Shaping a Minibinder for the YurK Regulator

A surface that mixes positive charges, hydrogen-bonding groups and a small greasy patch poses a chemical problem: a binder must pay for the water it strips from the polar groups while still fitting the nonpolar ones. Our site, on the putative bacterial HTH-type transcriptional regulator YurK, is such a surface. Here, structures are computed, and so is every judgment that a change raises, lowers or preserves binding; nothing is measured.

The target sequence is: MLAPSMSKPHYLQLARQLTEGITQGRYPLGTLLPTELQLCELYGTSRHTVRAALNELQLLGLVSRRKNVGTRVTATQVRHGFQPTLA

The starting binder, 90 residues long, is: SLPSEDEVDENADDIADYLMGEDPDGEEDLVHALHFMTGISPAVIRRILNEGKKFTKHIPKSKKGRRKLRKELRKELRKALREALAELAQ

Modelled complex:
């Protein structure tokens, strides 16, 4: 659930909440997350926020995304030692 | 690598949602999310949004009229996004 007083960007806040759900076992390894539409409804947010949050989870190594299939949990902990590449 | 045509379509749909008044999060969040997902600079994204606003100065009230407008808007947005992505690839 995104708080109304959250500063931007909303997608990082959503990514954090989904990461917590994965690490706490609410979204078990190998299962699909709620769909993008379901996440929009659950969090009262836009498609672009959900899409960007899922993209962030993919960069963290927690999920894989496939068009028309959904987003599958592929790990339950953020990869040890993973660092975003700085430009 | 460059986003696929499917990703371009989804990004165009997101911009269309905003321009048609169907985006609860607003322009600033859209710009940040698109920049993150595509690498296109915020300035270029804002120019794309501003050009798209020319098409939505008068949004039809009927569902049929809005569907037609959205289809035309999406086509223009896809073109603009492809051009911006081509510039990044250079």

The site centers on a target helix carrying Arg47, His48, Thr49, Arg51, Ala52 and Asn55. Thr45 and Ser46 lead into it, with Pro9, His10 and Tyr11 nearby. Each mutant carries one replacement in the binder and is compared with the template, the best design so far.

We begin with Met37 to Arg, which, from what the model says, likely diminishes binding greatly. In the binder's second helix, Met37 lies against the target's Arg51, Ala52 and Asn55. The mutant has no reliable docked arrangement, plausibly because a positive charge is unwelcome beside Arg51.

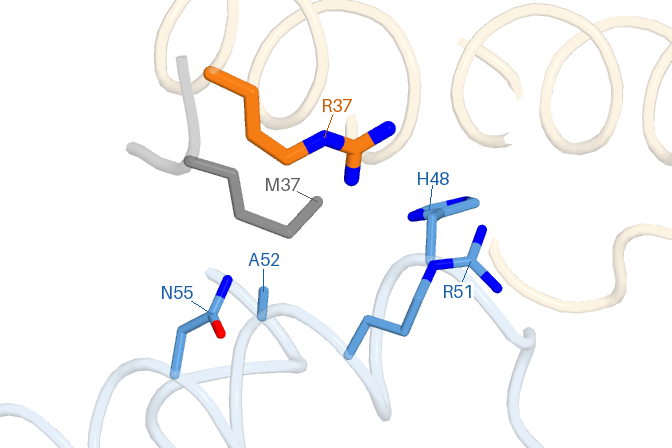
Met37 to Arg near the target's His48, Arg51, Ala52 and Asn55, with the old side chain gray, the new one orange and target residues blue. The close-ups each come from a single predicted structure, whose polar contacts are dashed; only those that persist from model to model count as bonds in the text.

For Ala33 to Tyr, the predicted effect is strongly unfavorable. Ala33, one turn earlier, rests its methyl group on the target's His48. With tyrosine the model cannot place the binder confidently, which suggests too little room for a ring.

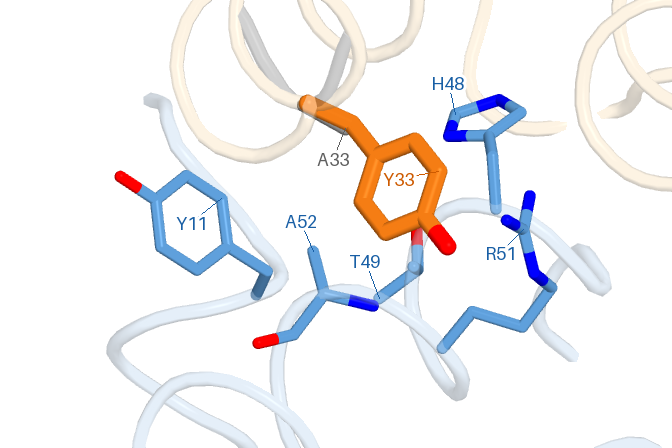
Ala33 to Tyr, laid onto the template's pose, near the target's Tyr11, His48 and Ala52.

The Pro42 to Lys mutant is predicted to gain affinity and becomes the template. Neither residue at this third-helix position holds a steady contact with the target, and the binder's Asp14 stops packing against the target's Arg51. The contacts do not explain the gain, though lysine may suit the helix better.

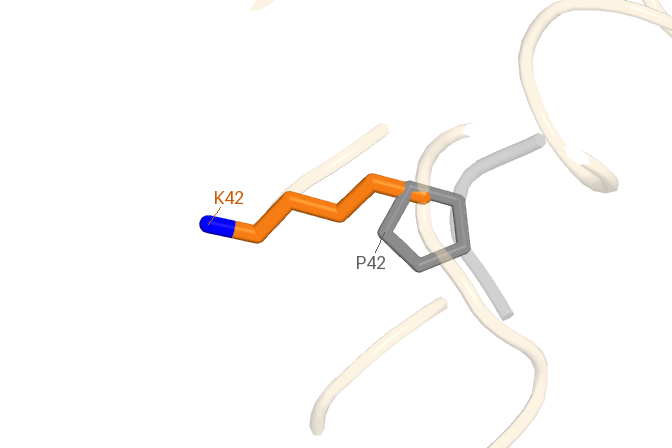
Pro42 to Lys, with no target residue close enough to be drawn.

After Asp25 to Tyr, the binder is expected to show a large loss in affinity. From a binder loop, Asp25 hydrogen-bonds to the target's His10, Thr45, Ser46 and Thr49, and to the Ser46 backbone. The tyrosine mutant finds no convincing placement; a bulky ring presumably cannot stand in for a compact carboxylate among these partners.

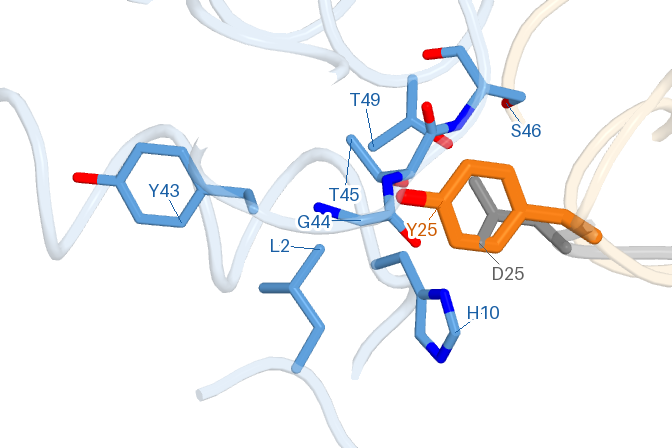
Asp25 to Tyr, laid onto the template's pose, near the target's His10, Thr45, Ser46 and Thr49.

What Ala33 to Leu does to predicted binding is weaken it severely. The snug contact of alanine with the target's His48 again gives way to an uncertain complex. Since aromatic and aliphatic replacements fare alike, size is the likely obstacle.

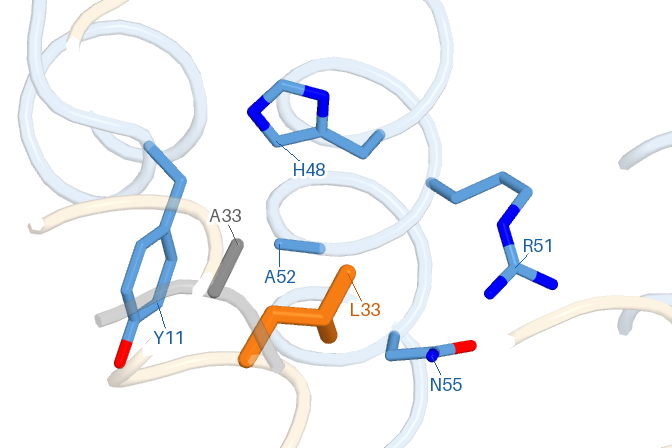
Ala33 to Leu near the target's Tyr11, His48 and Ala52.

According to the model, Met37 to Val likely reduces binding. Methionine reaches the target's Arg51 and Ala52, whereas valine touches only Ala52. The binder's Glu10 and Asp14 also lose salt bridges to the target's Arg47, and its Asn11 loses a hydrogen bond to Arg51. Taken with the arginine mutant, this suggests that the position needs reach without charge.

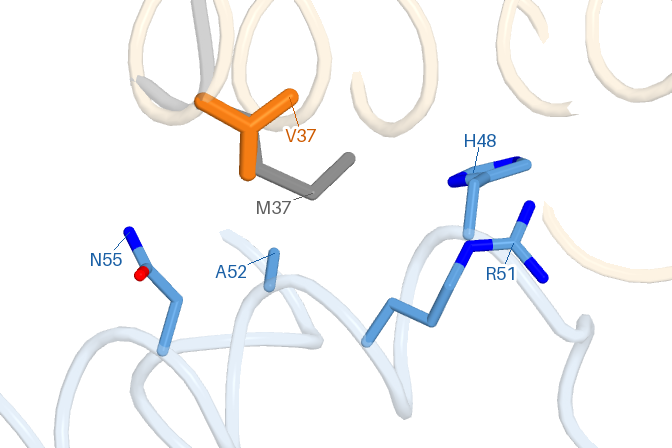
Met37 to Val near the target's Arg51 and Ala52.

Asp25 to Ala has an unfavorable computed effect. The loop's side-chain hydrogen bonds vanish, leaving a bond from the residue's backbone to the target's Ser46, which the binder's Asp23 now also engages. Alanine costs less than tyrosine, probably because it removes the network without crowding the site.

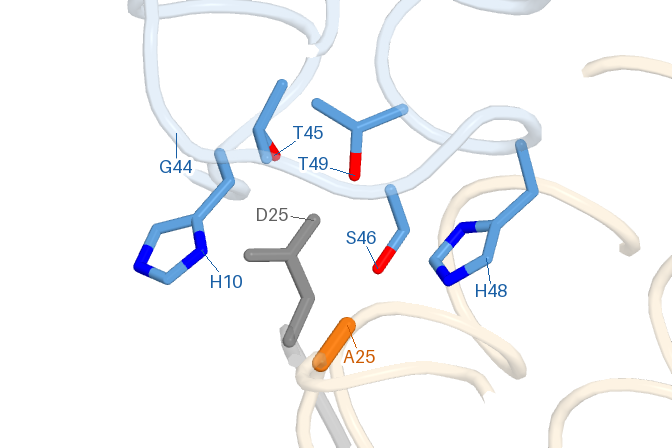
Asp25 to Ala near the target's His10, Thr45, Ser46 and Thr49.

The Asp14 to Thr mutant loses a great deal of predicted affinity. In the binder's first helix, Asp14 forms salt bridges with the target's Arg47 and Arg51 and leans on His48. Threonine keeps only the His48 contact. The missing charge may matter, as may threonine's branching, which helices tolerate poorly.

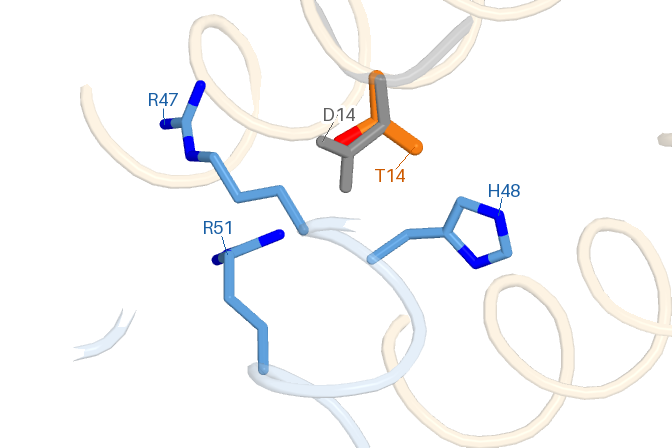
Asp14 to Thr near the target's Arg47, His48 and Arg51.

After Asp14 to Gly, the binder is expected to roughly match the template, which stays in place. Glycine forfeits the same salt bridges and only grazes the target's His48, while the binder's Glu10 and Asn11 lose their bonds to the arginines. However, the binder's Asp17 now pairs with the target's Arg47, although this comes with the binder's Arg70 near that same positive charge. The new pairing may compensate, so a charge at position 14 appears not to be indispensable.

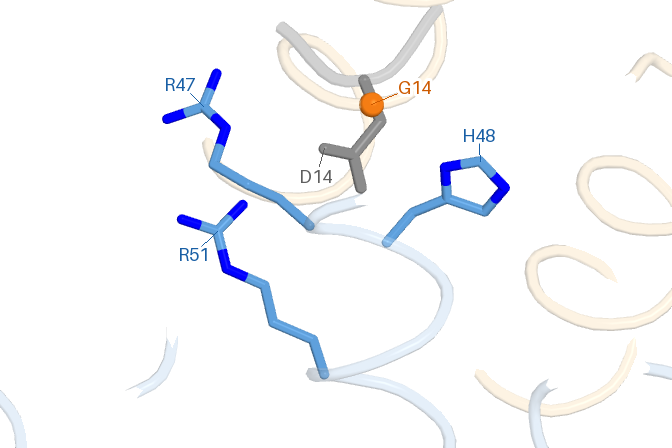
Asp14 to Gly near the target's Arg47, His48 and Arg51.

What Glu10 to Gln does in the model is strengthen binding, and this mutant becomes the template. Glutamine keeps this first-helix position against the target's Arg51 but gives up glutamate's salt bridges to Arg47 and Arg51. The binder's Asp14 also releases Arg47, while its Met37 gains contact with the target's His48. Exposed salt bridges often barely repay the cost of displacing water, and the improved packing may be worth more.

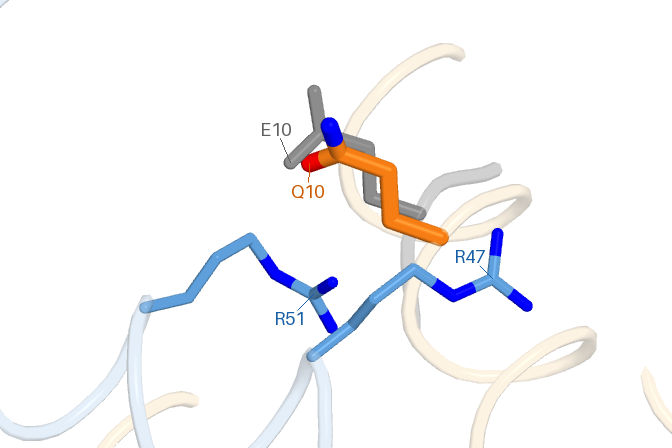
Glu10 to Gln near the target's Arg47 and Arg51.

By the model's account, Asp14 to Glu likely lowers binding. Glutamate preserves the salt bridge to the target's Arg51 and the contact with His48, and adds packing against both arginines. The binder's Gln10 even gains a hydrogen bond to Arg51. These contacts do not account for the loss, though a longer side chain may cost more to immobilize.

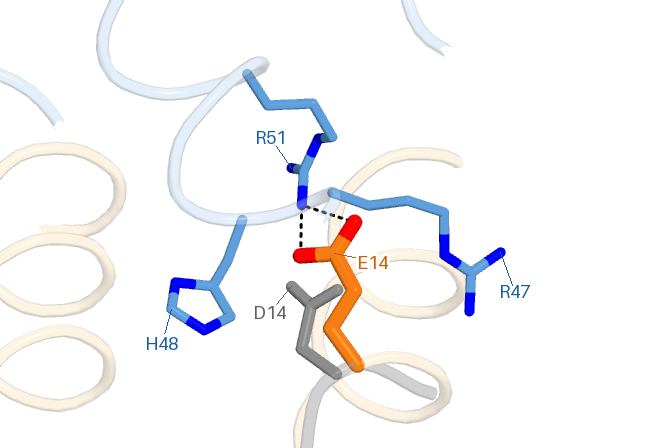
Asp14 to Glu near the target's Arg47, His48 and Arg51.

The calculated effect of Asp14 to Asn is highly unfavorable. Asparagine still touches the target's His48, but the salt bridge to Arg51 becomes a hydrogen bond, and the binder's Met37 slips off His48. Charge thus seems to matter when a side chain occupies this spot, while glycine perhaps escapes the penalty by allowing a rearrangement.

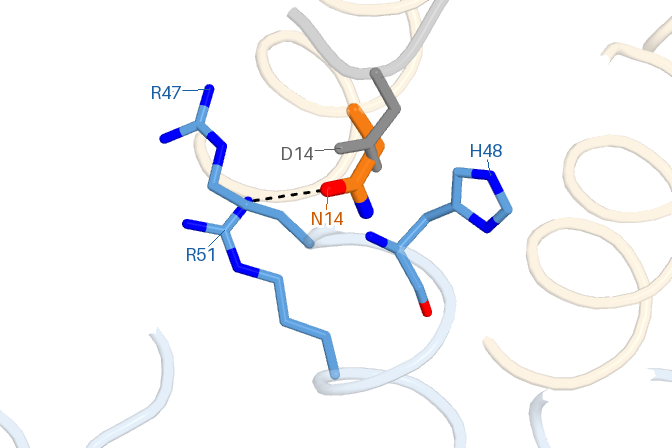
Asp14 to Asn near the target's Arg47, His48 and Arg51.

The Asp23 to Trp mutant suffers a steep drop in modelled affinity. Asp23, in the binder's loop, hydrogen-bonds to the target's His48. With tryptophan no dependable complex emerges, so the lost bond, the added bulk or both could be responsible.

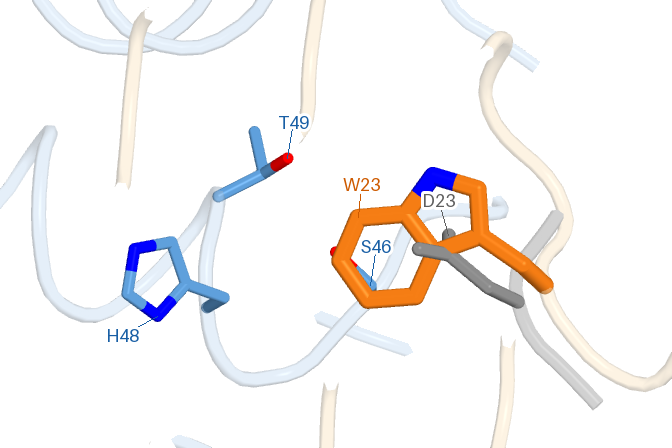
Asp23 to Trp near the target's Ser46, His48 and Thr49.

After His32 to Asp, the binder is predicted to gain affinity, and the replacement joins the template. Both side chains rest on the target's Pro9 from the second helix, but the binder's Asp29 gains a hydrogen bond to the target's His10. The benefit may therefore be indirect, with the smaller residue letting its neighbor settle.

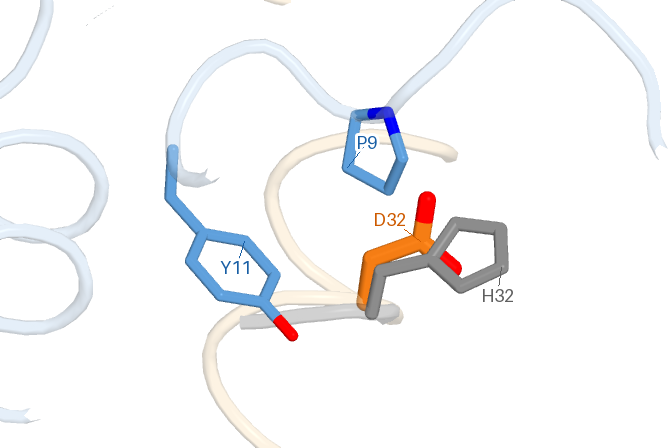
His32 to Asp near the target's Pro9 and Tyr11.

What Leu30 to Gly is expected to do is weaken binding drastically. Leu30, also in the second helix, covers part of the target's His48, and without it the binder's position becomes uncertain. Glycine removes a nonpolar contact and may also loosen the helix.

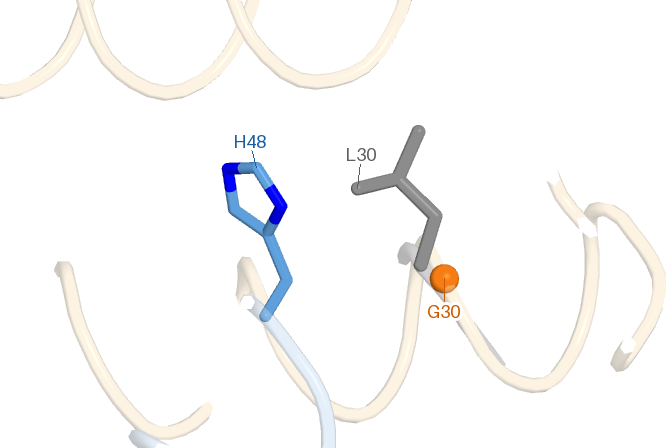
Leu30 to Gly near the target's His48.

The model indicates that Asp25 to Gln likely diminishes binding sharply. Glutamine retains hydrogen bonds to the target's His10 and Thr45, but only packs against Ser46 and His48 and loses Thr49. The binder's Asp29 lets go of the His10 backbone. New bonds from the binder's Gln10 and Asn11 to the target's Arg51, and from its Asp23 to Ser46, evidently do not compensate. As with tyrosine, extra length seems more damaging than alanine's simple truncation.

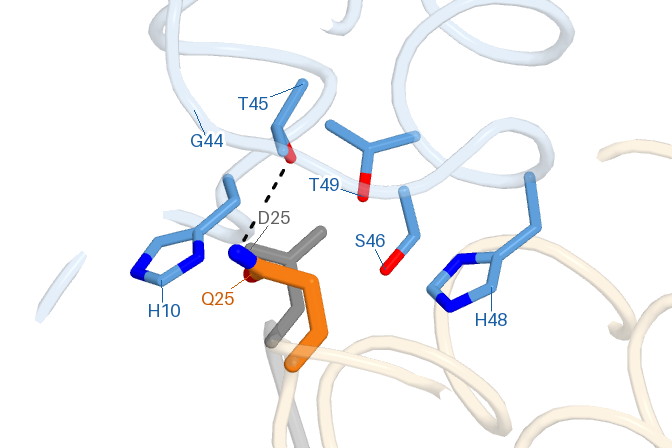
Asp25 to Gln near the target's His10, Thr45, Ser46, His48 and Thr49.

The best design overall combines Pro42 to Lys, Glu10 to Gln and His32 to Asp. Its predicted binding is far better than that of the start, and its interface is modelled with confidence.

Its sequence is: SLPSEDEVDQNADDIADYLMGEDPDGEEDLVDALHFMTGISKAVIRRILNEGKKFTKHIPKSKKGRRKLRKELRKELRKALREALAELAQ

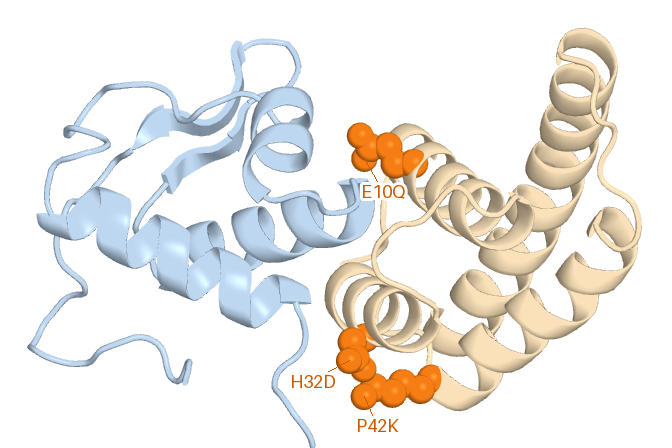
The final complex, with the target pale blue, the binder pale orange and the side chains that differ from the start as orange spheres.

What, then, does this target want? The predictions favor a short carboxylate at binder position 25, set among the target's His10, Thr45, Ser46 and Thr49. Around the target's His48, they favor the binder's Asp23 for hydrogen bonding, Leu30 for nonpolar cover, a tiny Ala33 and a long, uncharged Met37. Facing the target's Arg51, aspartate is preferred at binder position 14, with glycine tolerated, and neutral glutamine at position 10. Asp32 suits the edge beside the target's Pro9, and Lys42 helps without steady contact.

The final model also has the binder's Phe36 on the target's Tyr11, Ala52 and Leu59, its Asp29 bonded to His10, and its Asp6 and Asp17 paired with Lys67 and Arg47, although no mutant tests these positions. The predictions argue against bulk at binder positions 23, 25 and 33, against stripping the side chain from 25 or 30, against a short or positive residue at 37, and against threonine, asparagine or glutamate at 14.